# Nanobody swaps against a NIPSNAP domain-containing protein

The target was a bacterial NIPSNAP domain-containing protein.

Target sequence: MKRVLEIRSYRLKAGSRAAFHALVTEQSMPLHRKWGMDVVSHGPSLHDPDAYFLMRAYDDLAHLSASQAAFYATDAWREGPRDAIVALIEADANTVICLPATAIEGLRTP

Starting nanobody, numbered sequentially along the chain: EVQLVESGGGLVQPGGSLTLSCAASGFTFSTYFMAWYRQAPGKKRELVAGINSEGSAAYMDSVKGRFTISRDNAKNSVYLQMNSLRAEDTAVYYCARGRKTPRRDGYEVLSWGQGTLVTVSS

The two are predicted to dock like this:
């Protein structure tokens, strides 16, 4: 069974990664879990102190599009961490690939 | 003028089913993200299901497998089929029209219906 993996790469304001990581971990991830988004992994980049990644999985591209639209339309996101998180992002890029579900399970962080 | 008019709410027993409808007018329906939100007494409003312009749907975790959102662009209507209803599904259900904002991780709700009450009680 194949799924879709979204790999989002962020470039953050200089010196802000620790704050960004705290916002993601403490505010964004609980909202993702409550909504049922499948977050595979997230964290700082190893060789760039201002870079951060987020990986999420979906059934297919249509599910990705609908799920993101719905999640970002929730009041909890819009009235919660959105402004603080977005304020720390200078740029981001999104790469979406197709993988076996078992390969995605190997990418999860405990 | 933009209007969203919900219907189909009512009293139903646990395990029962209802179909909610939302008739839309005053805008180009086919191009918008449409959603159902609900608000139970004393609770914050929450998004239940959304459907994009291409007909792809997403659901909050607690309703997956029980609820189905659909749209009929020819009738300017969006529907919520609710099966296997539970007491915790009791709420006023609102139809909403939304779109992506210019900001990356932003959506805005542009219009709300007046709501239709669903009561699940034995």
């Amino acid at each position: 069974m194949k799924r879709v993996l979204e790999i989002r790469s962020y470039r953050l304001k200089a010196g802000s990664r620790a704050a960004f990581h705290a916002l993601v971990t403490e505010q964004s991830m609980p909202l993702h879990r409550k909504w049922g988004m499948d977050v595979v992994s997230h964290g700082p980049s190893l060789h760039d102190p201002d870079a951060y990644f987020l990986m999420r999985a979906y059934d297919d591209l249509a599910h990705l599009s609908a799920s993101q639209a719905a999640f970002y339309a929730t009041d909890a996101w819009r009235e919660g961490p959105r402004d603080a998180i977005v304020a720390l992002i200078e740029a981001d890029a999104n790469t979406v690939i197709c993988l076996p579900a078992t390969a995605i399970e190997g990418l999860r962080t405990p | 003028e933009v209007q969203l008019v919900e219907s189909g709410g009512g009293l139903v027993q646990p395990g029962g089913s209802l179909t909610l409808s939302c008739a839309a007018s005053g805008f180009t329906f086919s191009t918008y993200f449409m959603a159902w939100y609900r608000q139970a007494p004393g609770k914050k409003r929450e998004l239940v299901a959304g459907i994009n312009s291409e007909g792809s749907a997403a659901y909050m975790d607690s309703v997956k497998g029980r609820f189905t959102i659909s749209r009929d662009n020819a009738k300017n209507s969006v529907y919520l089929q609710m099966n296997s209803l539970r007491a915790e599904d009791t709420a006023v259900y609102y139809c909403a029209r939304g779109r992506k904002t210019p900001r990356r991780d932003g959506y805005e709700v542009l219009s709300w219906g007046q709501g239709t009450l669903v009561t699940v009680s034995s």

Every structure and binding effect here came from computation, not measurement.

## 1. Positions 58 and 104

The starting nanobody was our first reference, the design to beat. The first mutant took its alanine 58 to glycine and its arginine 104 to tyrosine. Ala58, in CDR2, had rested on target Ala66, while Arg104, in CDR3, had formed a salt bridge with target Asp92.

The verdict on this pair: predicted affinity fell far below the reference. No reliable binding pose emerged. Losing either the methyl contact or the charge pair could have been responsible.

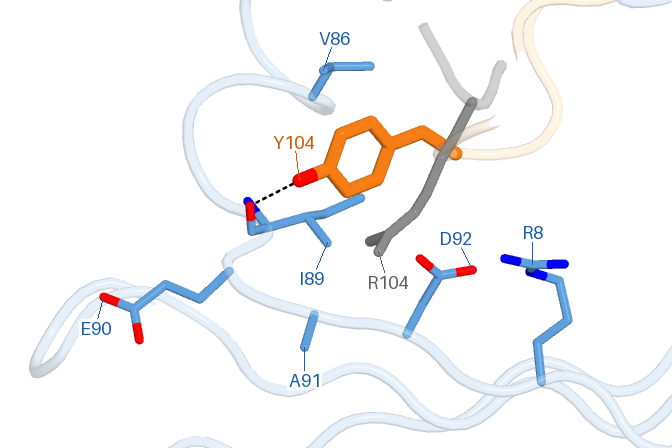
Arginine 104 to tyrosine, with the old side chain gray, the new one orange, and target residues including Ile89 and Asp92 blue. These views use one predicted model apiece and draw its polar contacts as dashes; the text follows the consensus of the predictions, so the two can differ.

## 2. Positions 106 and 107

Next came two CDR3 swaps, glycine 106 to asparagine and tyrosine 107 to arginine. Gly106 had only grazed target Arg82. Tyr107 had lain against target Ala69, Tyr72 and Ala73, with a backbone hydrogen bond to target Arg78.

The changes seemed to hurt predicted binding badly, and the mutant could not be placed with confidence. Arginine may have suited that nonpolar patch poorly, or the loop may have needed glycine's flexibility.

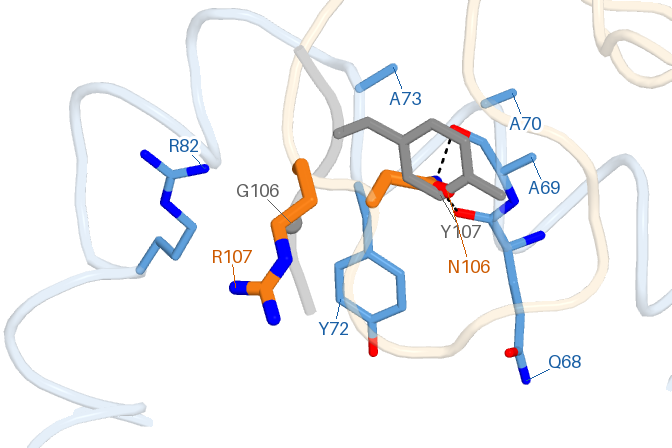
Tyrosine 107 to arginine and glycine 106 to asparagine, near target Ala69, Tyr72, Ala73 and Arg82.

## 3. Positions 52 and 104

Here we had asparagine 52 to threonine and arginine 104 to proline. Asn52, in CDR2, had hydrogen-bonded to target Ser65, and Arg104 had paired with target Asp92.

With these swaps, the modelled interaction was greatly reinforced, and this mutant became the reference. Thr52 sat against target Ala66, and Pro104 against target Ile89 and Asp92. Nearby, binder Asp105 gained a hydrogen bond to target Tyr10, binder Tyr107 a backbone hydrogen bond to target Arg82, and binder Val109 a contact with target Arg78. Proline may have steadied CDR3 in a useful shape, though neither swap could be credited alone.

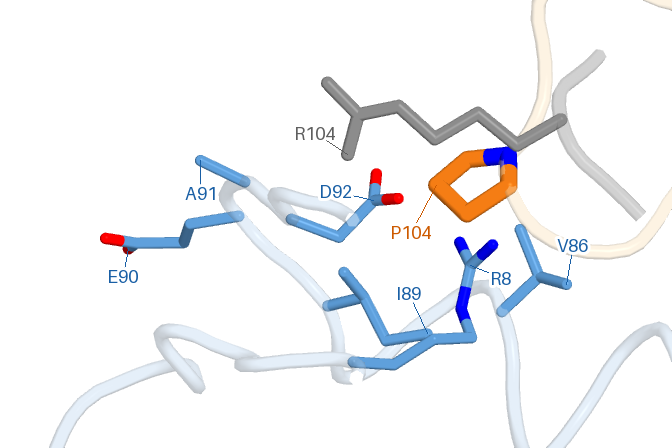
Arginine 104 to proline, beside target Val86, Ile89 and Asp92.

## 4. Position 57

This mutant carried one CDR2 swap, alanine 57 to serine. The alanine had just brushed target Ala66.

Placed in the reference, the swap seemed inconsequential for predicted binding, and it was not kept. Serine made the same glancing contact, so its hydroxyl probably had little to engage.

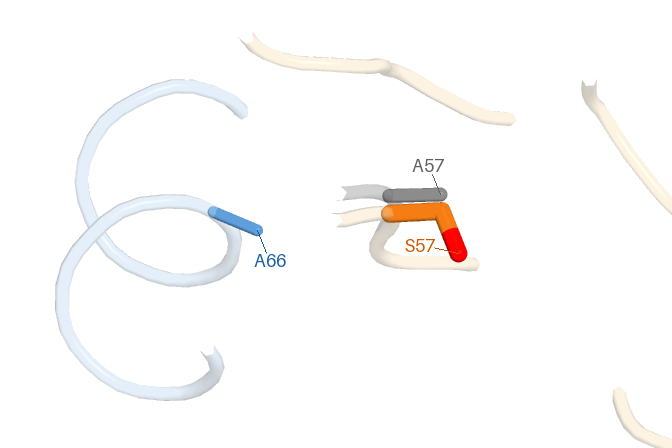
Alanine 57 to serine, next to target Ala66.

## 5. Positions 56 and 105

Then came serine 56 to phenylalanine with aspartate 105 to glutamine. Ser56, in CDR2, had touched target Ala62. Asp105 had made a salt bridge with target Arg8, hydrogen bonds to target Tyr10 and Tyr72, and a backbone hydrogen bond to target Trp77.

The result: computed affinity stayed about level, and the reference stood. Phe56 still met target Ala62. Gln105 lost the salt bridge and the bond to target Tyr72, but kept the other two bonds and lay against target Tyr72 and Trp77. Gains and losses may have cancelled.

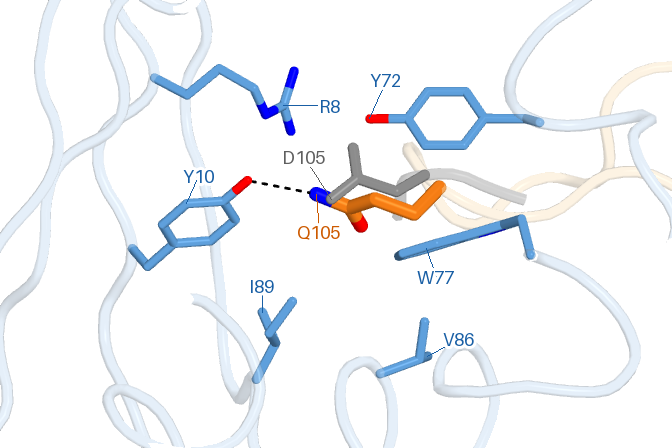
Aspartate 105 to glutamine, among target Arg8, Tyr10, Tyr72 and Trp77.

## 6. Position 103

The swap here was arginine 103 to lysine, in CDR3. Arg103 had touched target Val86 and paired with target Asp83, but had also sat near the positive charge of target Arg82.

The change seemed to do nothing much to predicted binding and was left behind. Lys103 kept only the contact with target Val86. An attraction and a repulsion had disappeared together, perhaps offsetting each other.

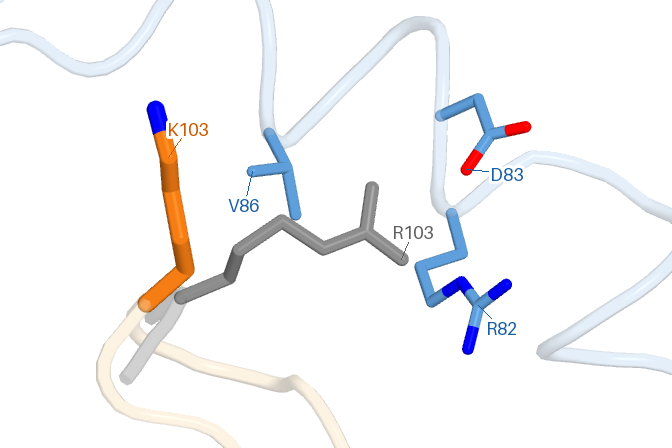
Arginine 103 to lysine, with target Arg82, Asp83 and Val86.

## 7. Positions 107 and 109

Further along CDR3, we had tyrosine 107 to lysine and valine 109 to glutamine. Tyr107 had covered target Ala69, Tyr72 and Ala73, and Val109 had leaned on target Arg78.

Owing to these swaps, the predicted interaction was severely undermined. Lys107 found no lasting partner, Gln109 hardly reached target Arg78, and the nanobody shifted. Some new contacts formed, but binder Asp105 lost its bonds to target Arg8 and Tyr10. Both mutants lacking Tyr107 had now fared poorly, suggesting that the ring mattered, although each carried a second swap.

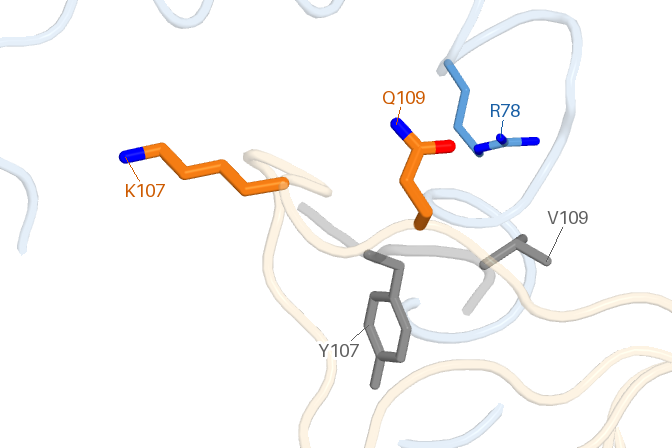
Tyrosine 107 to lysine and valine 109 to glutamine near target Arg78, with the old binder laid onto the new pose.

## 8. Positions 58 and 106

This mutant combined alanine 58 to asparagine with glycine 106 to phenylalanine. Ala58 had sat on target Ala66, and Gly106 had skimmed target Arg82.

In the reference, the pair appeared highly unfavorable to modelled binding. There was no dependable complex to inspect. Both swaps enlarged very small residues, so crowding at either site was a plausible cause.

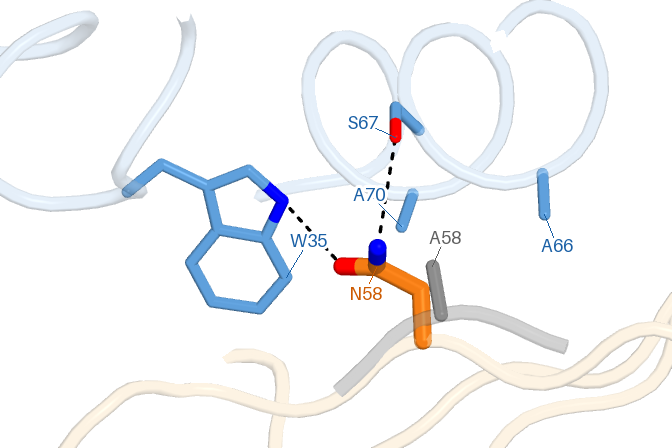
Alanine 58 to asparagine, facing target Trp35, Ala66, Ser67 and Ala70.

## 9. Positions 52 and 57

Within CDR2 came threonine 52 to tyrosine and alanine 57 to serine. Thr52 had pressed on target Ala66, which Ala57 scarcely reached.

The outcome: predicted affinity dropped far below the reference, with no convincing pose. Remember that Ser57 alone had been harmless in this same reference, so the evidence pointed to Tyr52. Its ring was probably too bulky to fit against the target helix.

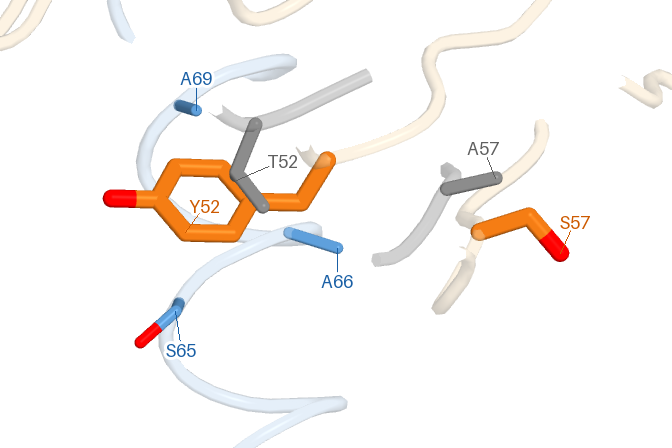
Threonine 52 to tyrosine and alanine 57 to serine, by target Ser65, Ala66 and Ala69.

## 10. Positions 33 and 56

The next pair was phenylalanine 33 to valine and serine 56 to phenylalanine. Phe33, in CDR1, had spanned target Ala69 and Ala70, and Ser56 had met target Ala62.

These changes seemed to hurt computed binding greatly, leaving the pose uncertain. Phe56 had been tolerated in mutant 5, albeit with another swap, making Val33 the likelier culprit. Alanines offer only methyl groups, and valine may have been too short to reach them.

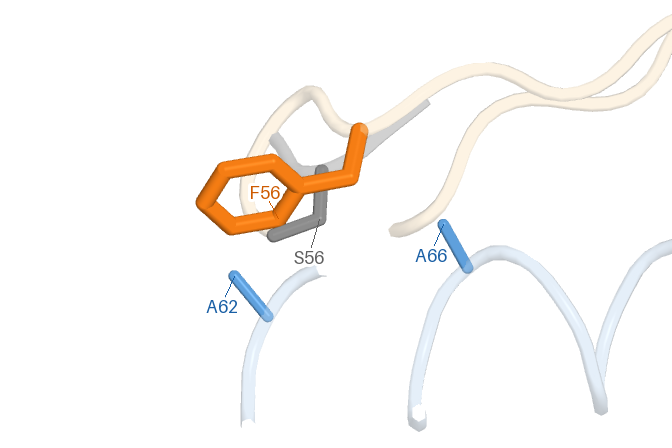
Serine 56 to phenylalanine, near target Ala62 and Ala66.

## 11. Position 98

At the start of CDR3, we had glycine 98 to isoleucine. The glycine had made no consistent contact with the target.

Through this swap, the predicted interaction was reinforced, and the mutant became the reference. Ile98 reached target Ala73, probably filling a gap with nonpolar surface. Binder Ala58 gained contacts with target Trp35 and Ser67, and binder Asp61 bonded to that tryptophan, backbone to backbone. In exchange, binder Leu47 left target Trp35, and binder Asp105 lost its hydrogen bonds to target Tyr10 and Trp77.

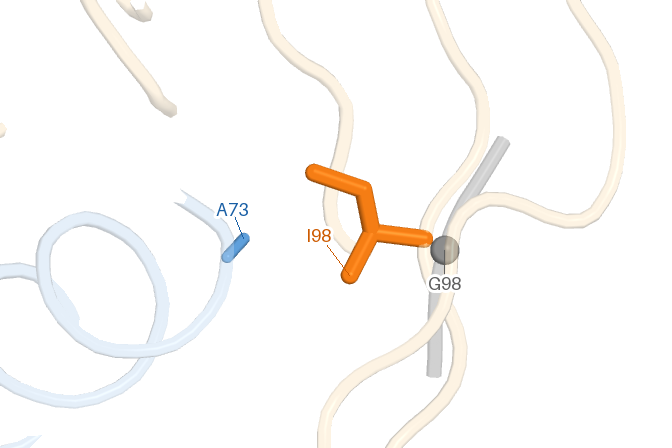
Glycine 98 to isoleucine, opposite target Ala73.

## 12. Position 103

This mutant took arginine 103 to proline. The arginine had still been paired with target Asp83, close to target Arg82.

Set into the reference, proline seemed unfavorable to predicted binding. It only grazed target Asp92. Binder Ala58 lost target Ser67, although binder Leu47 and Pro104 regained target Trp35 and Ile89, respectively. Lysine had earlier shed the salt bridge without penalty, so the likelier problem was the backbone restriction of two consecutive prolines.

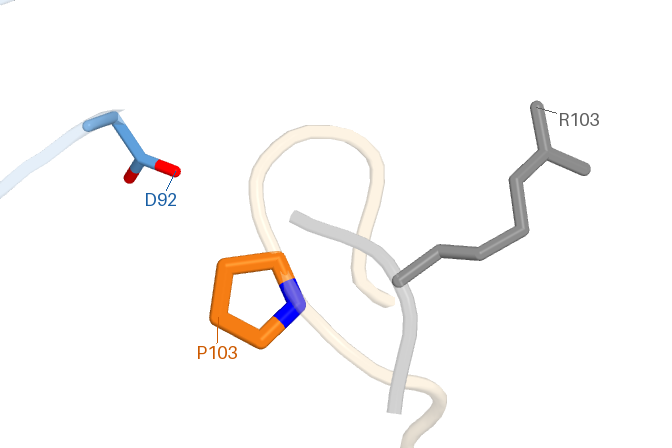
Arginine 103 to proline near target Asp92, with the old binder laid onto the new pose.

## 13. Positions 33 and 104

Here phenylalanine 33 to valine came with proline 104 to arginine. Phe33 had covered target Ala69 and Ala70, and Pro104 had rested on target Asp92.

The verdict: modelled affinity was greatly diminished against the reference. Val33 had no stable hold on the target, while Arg104 touched target Ile89 and restored the salt bridge to target Asp92. Binder Ala58 and Asp61 both lost target Trp35. The charge pair apparently could not make up for losing the ring, the proline, or both.

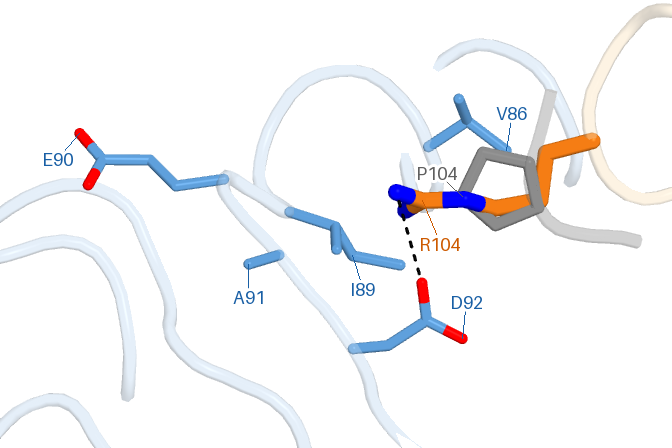
Proline 104 to arginine, alongside target Val86, Ile89 and Asp92.

## 14. Position 98

Then we had isoleucine 98 to glutamate, replacing the side chain that had lain on target Ala73.

The change seemed to hurt predicted binding severely, and no trustworthy pose remained. Even glycine had been workable here, so lost packing was probably only part of the story. A carboxylate beside alanine would give up water without gaining a partner.

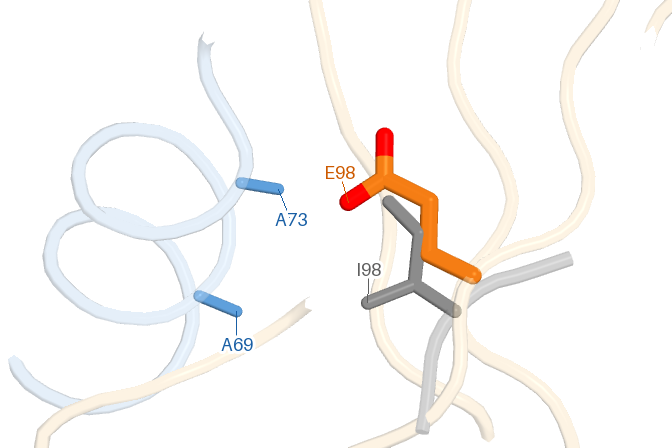
Isoleucine 98 to glutamate, by target Ala69 and Ala73.

## 15. Positions 98 and 103

This mutant joined isoleucine 98 to lysine with arginine 103 to glycine. Ile98 had contacted target Ala73, and Arg103 had bridged to target Asp83.

Because of these swaps, the computed interaction was deeply undermined, and the nanobody's placement was unresolved. That fitted the idea that position 98 disfavored either charge, though Gly103 might also have loosened the loop.

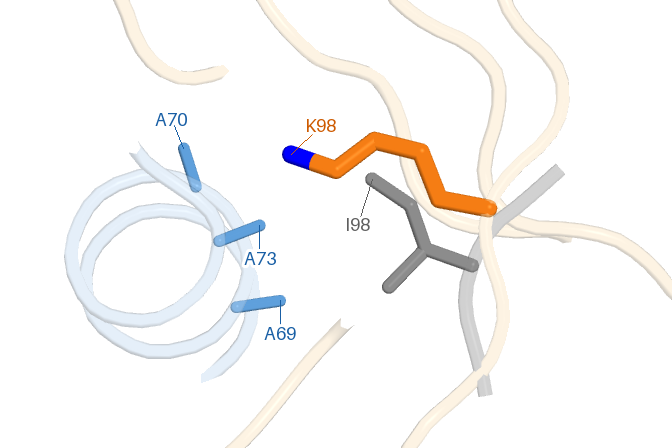
Isoleucine 98 to lysine, near target Ala69, Ala70 and Ala73.

## 16. Position 108

Next was glutamate 108 to asparagine, in CDR3. The glutamate had formed salt bridges with both Arg78 and Arg82 of the target.

Introduced into the reference, the swap appeared strongly unfavorable to predicted binding. No credible complex emerged. A shorter, neutral amide presumably could not hold two arginines as the carboxylate had.

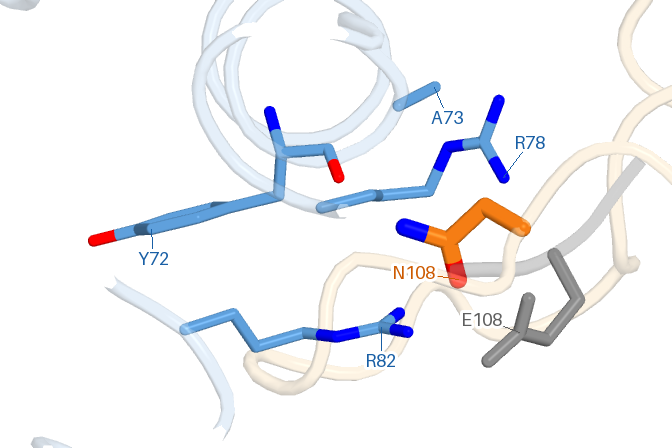
Glutamate 108 to asparagine near target Arg78 and Arg82, with the mutant laid onto the earlier design's pose.

## 17. Positions 103 and 105

Here the swaps were arginine 103 to aspartate and aspartate 105 to glutamine. Arg103 had paired with target Asp83 near target Arg82. Asp105 had bridged to target Arg8 and hydrogen-bonded to target Tyr72.

The result: predicted affinity improved over the reference, and both swaps were kept. Asp103 made no persistent target contact, while Gln105 hydrogen-bonded to target Tyr10 and Tyr72 and nestled against target Tyr72 and Trp77. Less repulsion from target Arg82 and a better polar fit may both have contributed, but their shares could not be separated.

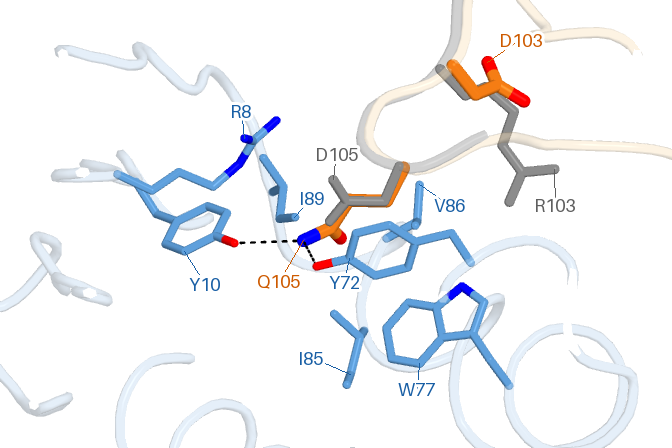
Aspartate 105 to glutamine and arginine 103 to aspartate, with target Arg8, Tyr10, Tyr72 and Trp77.

## What the predictions favored

Mutant 17 was the best overall, with a confidently modelled interface and predicted binding far better than the start. It carried Thr52, Ile98, Asp103, Pro104 and Gln105.

Final sequence: EVQLVESGGGLVQPGGSLTLSCAASGFTFSTYFMAWYRQAPGKKRELVAGITSEGSAAYMDSVKGRFTISRDNAKNSVYLQMNSLRAEDTAVYYCARIRKTPDPQGYEVLSWGQGTLVTVSS

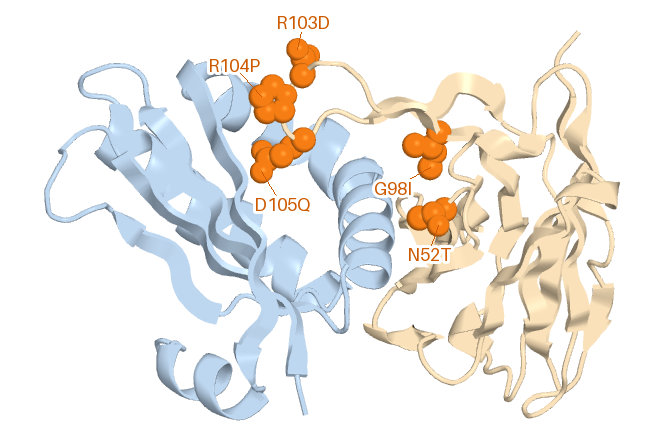
The whole final complex, with the target pale blue, the binder pale orange, and side chains that differ from the start as orange spheres.

So what did this target want? The predictions favored nonpolar cover for its alanine-rich helix: aromatic rings at binder positions 33 and 107, isoleucine at 98, and compact residues at 52 and 58. In CDR3, they favored a negative charge at 108, facing two target arginines, and designs with proline at 104 and a hydrogen-bonding side chain at 105. Several of these preferences rested on paired swaps. The binder's framework also contributed contacts through Tyr37, Arg45, Leu47, Met60 and Asp61, none of which was varied.

The clearest things to avoid in the binder, by these predictions, were glutamate at 98, proline at 103, a bulky ring at 52 and a neutral amide at 108. Less certainly, they argued against lysine at 98, enlarging Ala58 or Gly106, and removing the ring of Phe33 or Tyr107.